The target is a bacterial phosphatase, or possibly one domain of it: MIIKRKNVLDADPIPVDKALQLIDLLDEHQIHGLMYVDDAMLYERPTGHVVRTSRWAQTLPPEQRPTFTQVSSLAQAARGVNAVWEVCAYR

The starting binder is a nanobody: EVQLQASGGGLVQAGGSLRLSCAASRSISGFWFNGWYRQAPGKQRELVASIRRSGRTKYPDSVKGRFAISRDNAENTVYLQMNSLKPEDTAVYYCNTVSFRFGSFWGQGTQVTVSS

Folding the sequences together gives this model.
């Protein structure tokens, strides 16, 4: 199951409090998430989807690649950023 | 599937300006990367401007201060404003967009010719 949140103005970030609510919901259901901030993709565990997305990103020219950064907590990371652009969930 | 249509190229005198447009067949507001590349005969394709979903832009030194990339999400269009054009800017210009959902897409080139 893929869960994505986009609004009509995708140039606008997701409010951090909304991102935290989504992260809490994922934690509640033990679903691993991927969180997109600035030019980085943050993850807690290297699930198969994280590996596949990272492998696909390596096929891009270097200037197009995101940084993949493992964090201990997406919720903690979200509190430290100005904007969250996307929260994705994969089973 | 995303189709990109690049336009706005042409012949211009050195010192002049052109604005290139890259119109997408669908919304690009969620797209991770948008960029303009150019390729002159016998040379490798090079990035000349990029804009990330966050709005952060990057330019190589050869065009910095002269070129400006922008994005109009309402029009699904990415622009390249090229000022103070030089004969060395003569090339075919290509736009590119990348989405983790849809993949990477390239437009057809548009020729820019800068005469002395």
């Amino acid at each position: 199951m893929i869960i994505k949140r986009k609004n009509v103005l995708d140039a606008d970030p997701i409010p951090v409090d909304k991102a935290l609510q989504l992260i809490d919901l994922l934690d509640e259901h033990q679903i691993h998430g991927l969180m997109y901030v600035d030019d980085a993709m943050l993850y807690e565990r290297p699930t198969g989807h994280v590996v596949r997305t990272s492998r696909w990103a390596q096929t891009l020219p270097p200037e197009q690649r995101p940084t993949f950064t493992q964090v201990s907590s997406l919720a903690q990371a979200a509190r430290g950023v100005n904007a969250v652009w996307e929260v994705c969930a994969y089973r | 599937e995303v189709q990109l249509q690049a336009s706005g190229g042409g012949l211009v005198q050195a010192g002049g300006s052109l604005r290139l447009s890259c119109a997408a067949s669908r919304s690009i507001s969620g797209f991770w990367f948008n960029g303009w590349y150019r390729q002159a005969p016998g040379k490798q394709r090079e990035l000349v401007a990029s804009i990330r979903r966050s709005g952060r832009t990057k330019y190589p030194d050869s065009v910095k201060g002269r070129f400006a990339i922008s994005r109009d999400n309402a029009e699904n269009t990415v622009y390249l404003q090229m000022n103070s054009l030089k004969p060395e800017d003569t090339a075919v210009y290509y736009c590119n967009t990348v989405s983790f959902r849809f993949g990477s897409f390239w437009g057809q080139g548009t020729q820019v010719t800068v005469s002395s």

Residues are numbered sequentially along each chain, not by an antibody scheme. All structures and effects on binding described here come from computer prediction, not laboratory testing.

The nanobody's CDR1 sets Trp32 and Phe33 against the target's Asp39 and its stretch from Glu63 to Pro66. In CDR2, Arg52 and Arg56 form salt bridges with target Asp39, while Arg53 lies against target Tyr36 and Trp85. CDR3 brings Val98 to target Leu60, and Phe100 to target Tyr36, Met41, Trp56 and Pro66. Framework Tyr37 hydrogen-bonds to target Glu63 and Gln64. Each variant is made from the best design so far, called the template, and compared with it.

The binder's Trp32 touches target Asp39, Arg65 and Pro66 and hydrogen-bonds to the backbone of Gln64. Is binding lost with W32F? No, the prediction is a gain, and this becomes the template. Phe32 gives up the hydrogen bond and Arg65 but reaches target Trp56. The pose shifts: binder Arg53 and Ser54 engage target Asp38, and binder Phe100 trades target Trp56 for Thr53. The smaller ring may let the loops settle more favorably.

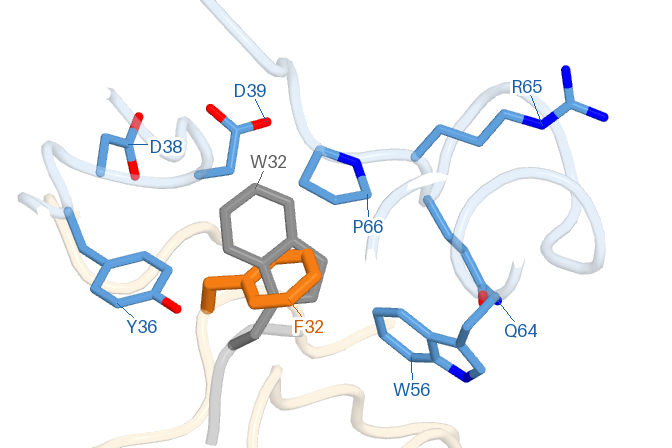
W32F, with the old side chain gray, the new one orange, and target residues including Asp39, Trp56 and Pro66 blue. In every panel, a dashed line is a polar contact in that particular model; the text follows the consensus of the predictions, so the two can differ.

The binder's Phe33 rests on target Gln64, its Ser54 hydrogen-bonds to Asp38, and its Val98 meets Trp56, Leu60 and Gln64. How do F33Y, S54T and V98I together affect binding? The variant probably matches the template in modelled strength and is not adopted. The new side chains keep the same neighbors, though Thr54 lacks the hydrogen bond. Binder Phe100 gains target Ala40, while framework Tyr37 and Leu47 lose contacts with target Glu63, so small changes may cancel.

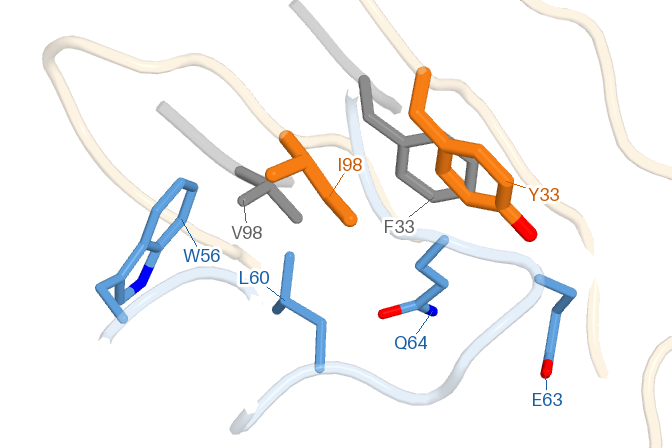
V98I and F33Y near target Trp56, Leu60, Glu63 and Gln64.

With binder Val98 lying against target Trp56, Leu60 and Gln64, is V98I alone a poorer binder than the template? No, it is predicted to be equivalent, and valine stays. Isoleucine touches the same residues, so the site seems to accept an extra carbon without rewarding it.

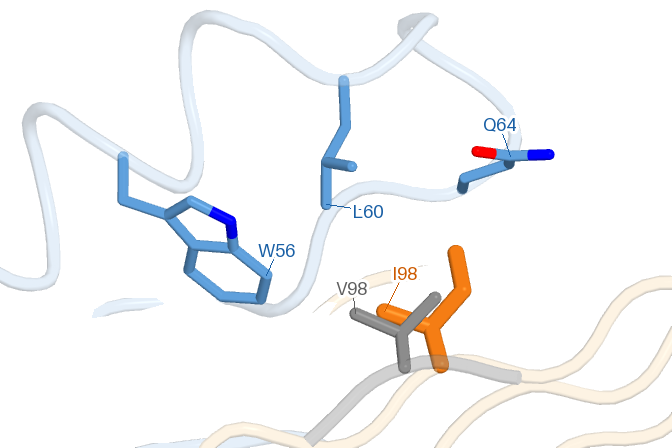
V98I beside target Trp56, Leu60 and Gln64.

The binder's Gly30 has no stable partner, its Arg56 now only grazes target Asp39, and its Arg101 brushes Lys6 and Val8. Is binding lost with G30L, R56T and R101K? No, computed binding improves, and all three enter the template. None of the new residues holds a lasting contact, but binder Ser29 now meets target Trp85, and binder Phe100 adds target Ala40 and Trp56. The benefit looks indirect and cannot be assigned to one replacement.

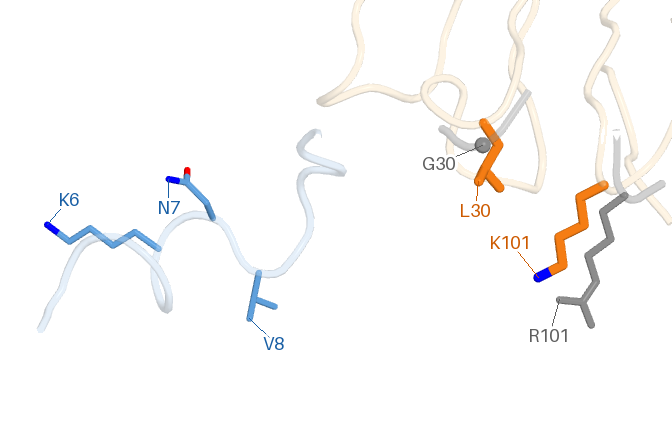
R101K and G30L, shown with target Lys6, Asn7 and Val8.

The binder's Phe32 sits against target Asp39, Trp56 and Pro66, its Phe33 against Glu63 and Gln64, and its Ser104 just reaches Leu60 and Gln64. How does a variant with F32M, F33Q and S104Y compare? It is predicted to fall far below the template. Met32 loses target Trp56, Gln33 hydrogen-bonds to the Gln64 backbone, and Tyr104 meets Leu60 and Pro61. Binder Tyr37 and Arg52 lose their hydrogen bonds to target Glu63. The new contacts apparently cannot make up for these losses and the removal of the CDR1 rings.

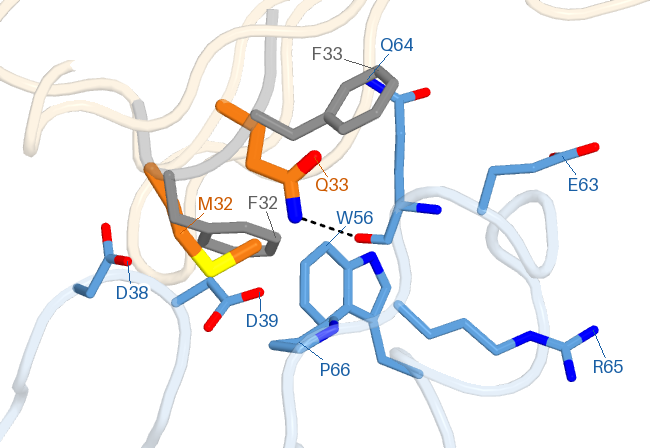
F32M and F33Q near target Asp39, Trp56, Glu63, Gln64 and Pro66.

In CDR3, Val98 covers target Trp56, Leu60 and Gln64, Ser99 skims Trp56, and Phe100 nestles among Tyr36, Ala40, Thr53, Trp56, Pro66 and Phe68. Is the V98H, S99F and F100K variant a poorer binder? Yes, far poorer by prediction. No reliable arrangement emerges, so new contacts cannot be read. Placing a charged lysine in a largely hydrophobic pocket is a plausible cause, though either other replacement could contribute.

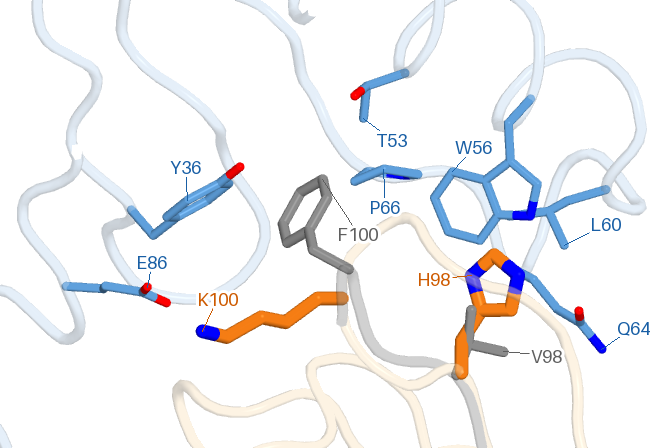
F100K and V98H, laid onto the earlier design's pose, near target Tyr36, Trp56, Leu60 and Pro66.

The binder's Phe32 and Phe100 both touch target Trp56 and Pro66, and its Ser99 lies at the edge of Trp56. Is binding lost with F32R, S99L and F100G? Yes, predicted binding declines steeply, and the model cannot place the nanobody with confidence. Exchanging one ring for a charge and the other for no side chain probably strips away much of the hydrophobic contact.

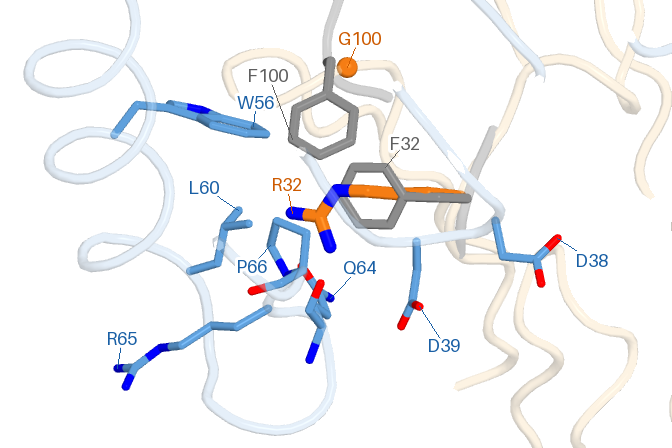
F32R and F100G, overlaid on the earlier design's pose, near target Asp39, Trp56 and Pro66.

The binder's Ser27 only brushes target Ala11, while its Asn34 and Thr57 have no regular partners. What do S27L, N34M and T57L do to binding? The variant is expected to outperform the template and takes its place. Leu27 lies against target Asp10 and Ala11, while Met34 and Leu57 make no consistent contact. Target Asp39 loses binder Phe32 and the Arg52 salt bridge, but gains hydrogen bonds from the binder's Arg53 backbone and from Ser54. Both the leucine contact and this rearrangement may help, although no replacement is tested alone.

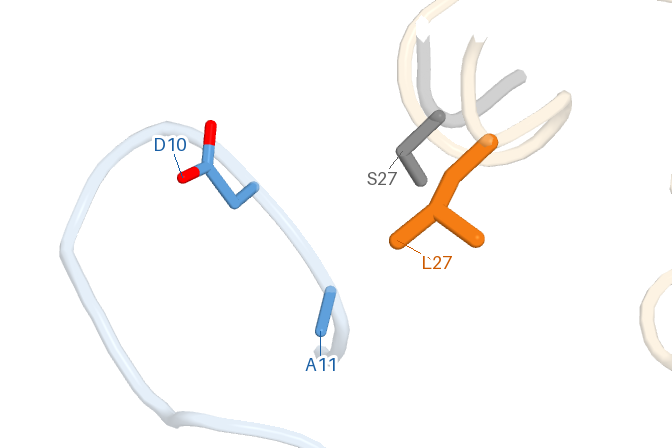
S27L beside target Asp10 and Ala11.

The binder's Arg53 hydrogen-bonds to target Asp39 and the backbone of Val37 and Asp38, and leans on Trp85. Its Val98 and Phe100 flank target Trp56. Is the R53T, V98D and F100L variant a poorer binder? Yes, it is modelled as much poorer, with no dependable placement. It shortens the arginine, puts a charge beside target Leu60 and removes an aromatic ring, any of which could be costly.

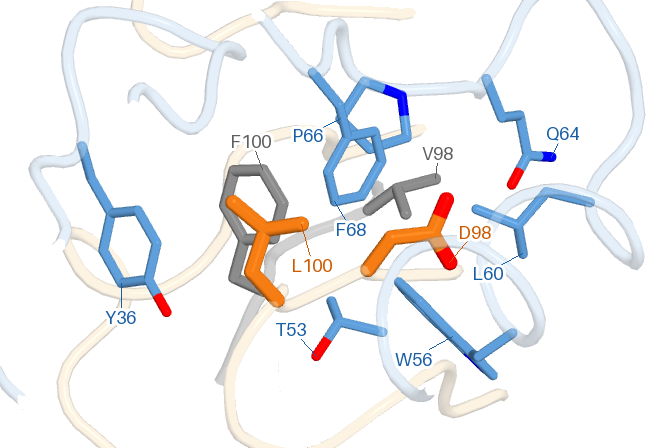
F100L and V98D with target Tyr36, Trp56, Leu60, Pro66 and Phe68.

Binder Phe100 occupies the pocket lined by target Tyr36, Ala40, Thr53, Trp56, Pro66 and Phe68. Is binding lost with F100V alone? Yes, computed binding declines. Valine reaches only target Met41 and Thr53. Binder Arg53 also leaves target Asp38 and forms a salt bridge with Glu86. Hydrophobic character alone seems insufficient here, and the pocket probably needs the ring's size and shape.

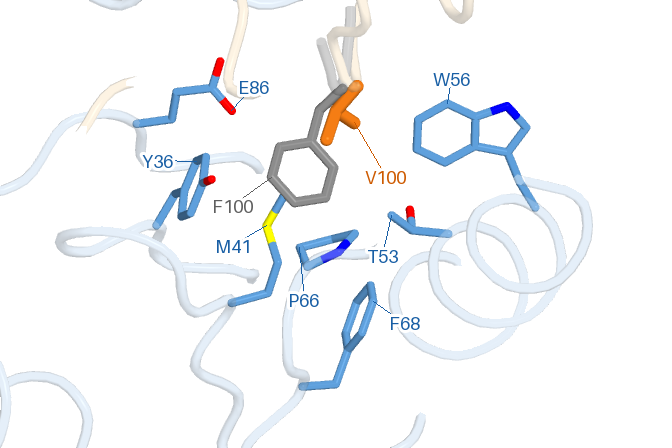
F100V among target Tyr36, Met41, Thr53, Trp56, Pro66 and Phe68.

The binder's Ser29 touches target Trp85, while its Arg53 and Ser54 hydrogen-bond along the stretch from Val37 to Asp39. How does a variant with S29E, R53V and S54D fare? It is predicted to underperform the template. Glu29 still meets target Trp85, but Val53 touches Asp38 and Asp39 without hydrogen bonds, and Asp54 disengages. Removing a positive charge and adding a negative one beside these target aspartates is probably unfavorable, even though binder Arg52 regains its salt bridge.

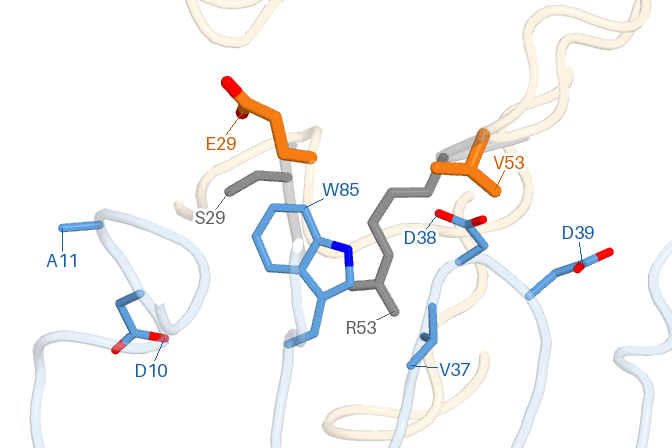
R53V and S29E near target Val37, Asp38, Asp39 and Trp85.

Binder Ser54 touches target Asp38 and hydrogen-bonds to Asp39, while binder Ser99 and Gly103 graze target Trp56. Is the S54D, S99N and G103S variant a poorer binder? Yes, its expected binding is far weaker. None of the new residues keeps a firm contact, the pose moves, and binder Phe32 loses target Trp56. Repulsion between Asp54 and the target's aspartates is again plausible, but the CDR3 replacements may share the blame.

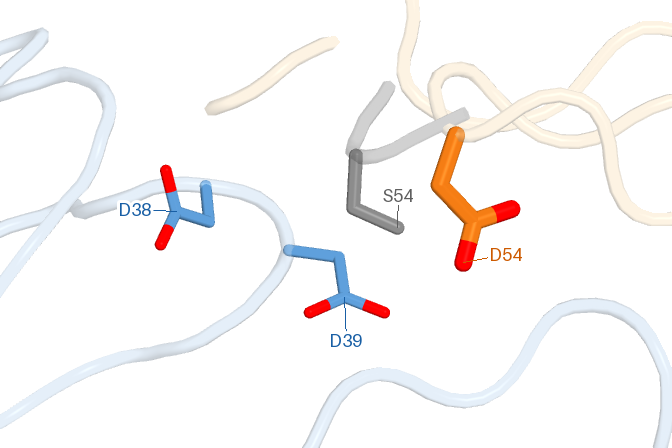
S54D beside target Asp38 and Asp39.

Binder Arg53 lies against target Asp38 and Trp85 and bonds to the backbone of Val37 and Asp38. Is binding lost with R53Y? Yes, the predicted decline is large. Tyrosine touches target Asp38, Ala83 and Trp85 but makes none of the arginine's hydrogen bonds, and binder Ser54 also loses its hold on target Asp38 and Asp39. Arginine's charge and hydrogen-bonding reach likely anchor this part of CDR2.

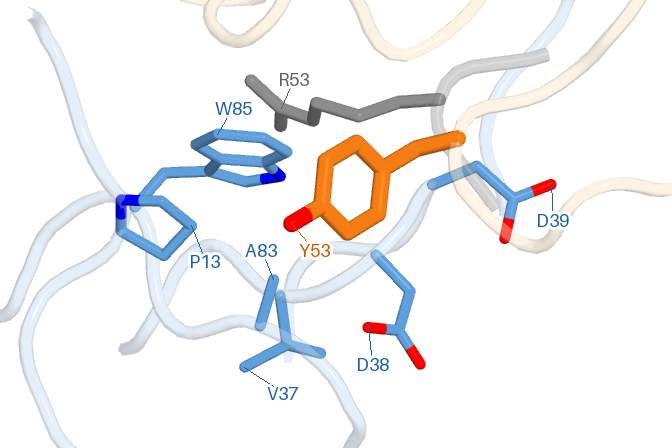
R53Y near target Val37, Asp38, Asp39, Ala83 and Trp85.

Binder Ser29 rests against target Trp85. How does S29L affect binding? In the model it underperforms the template. Leucine meets target Ala11 instead of Trp85, with no other change in contacts. That may be a poor exchange, though the contacts offer little further explanation.

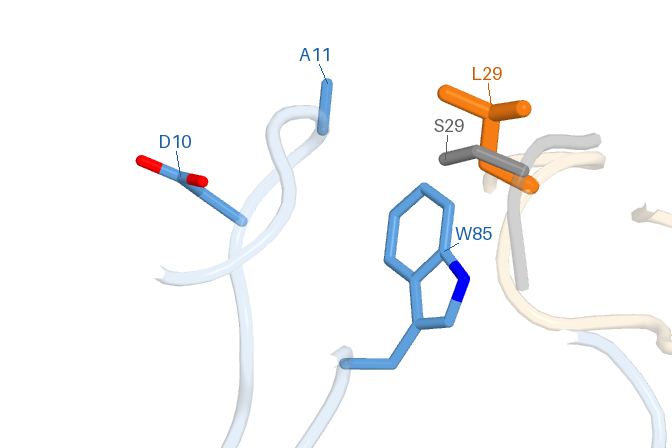
S29L with target Asp10, Ala11 and Trp85.

The binder's Leu30 has no fixed partner, its Ser54 bonds to target Asp39, and its Val98 fits against Trp56, Leu60 and Gln64. Is the L30Q, S54A and V98Y variant a poorer binder? Yes, it is predicted to be far poorer, and its position on the target is uncertain. Alanine lacks the serine hydroxyl, and tyrosine may be too bulky for a site that accepts valine and isoleucine, but these effects cannot be separated.

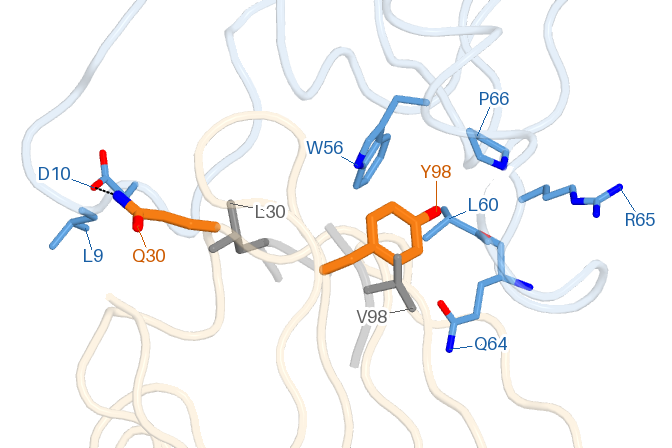
V98Y and L30Q, shown with target Asp10, Trp56, Leu60 and Gln64.

The binder's Ser29 meets target Trp85, its Ser54 bonds to Asp39, and its Asn96 bonds to Gln64. Is binding lost with S29W, S54L and N96Q? Yes, modelled binding drops sharply. Trp29 touches target Ala11 and Trp85, and Gln96 keeps the bond to Gln64. Leu54 touches only target Asp38, however, and both it and the binder's Arg53 backbone are left without bonds to Asp39. That loss is the likeliest cause, though it is not isolated.

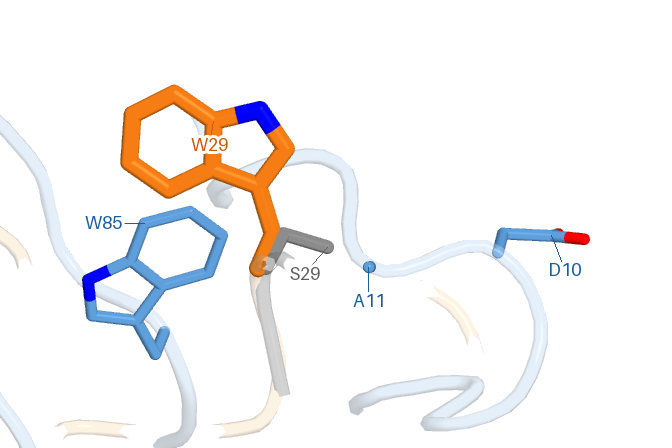
S29W near target Asp10, Ala11 and Trp85.

The best design overall carries S27L, G30L, W32F, N34M, R56T, T57L and R101K. It is predicted to bind far better than the starting nanobody, with a confidently modelled interface: EVQLQASGGGLVQAGGSLRLSCAASRLISLFFFMGWYRQAPGKQRELVASIRRSGTLKYPDSVKGRFAISRDNAENTVYLQMNSLKPEDTAVYYCNTVSFKFGSFWGQGTQVTVSS

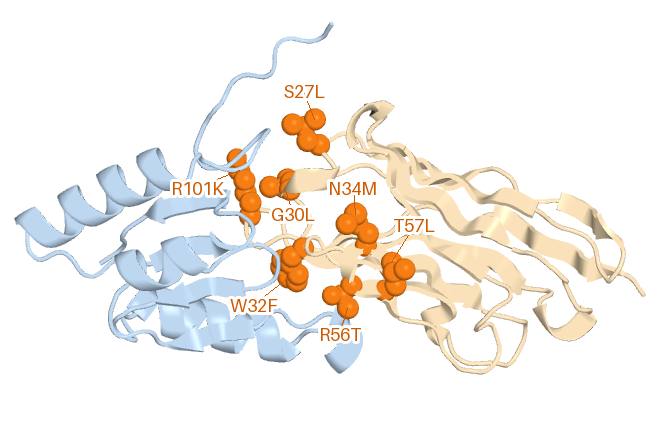
The final complex, with the target pale blue, the binder pale orange and the side chains that differ from the start as orange spheres.

What does this target want from a binder? The predictions favor phenylalanine at binder positions 32 and 100, against target Trp56 and Pro66, with a modest branched side chain, valine or isoleucine, at 98. At the acidic loop holding target Asp38 and Asp39, they favor arginine at binder position 53 and serine at 54. This hydrogen-bonded arrangement seems to matter more than the binder's Arg52 salt bridge, which returns in several variants predicted to be weaker.

The binder's Phe33, Tyr37, Leu47, Arg52 and Asn96 complete the interface around target Glu63 and Gln64. At the rim, serine is preferred to leucine at binder position 29, and Leu27 adds contact, though its own contribution is unproven. The predictions argue against shrinking Phe100 or replacing Arg53 with tyrosine. Less directly, they discourage charges in the hydrophobic patch, bulky rings at position 98, and acidic or nonpolar residues at position 54.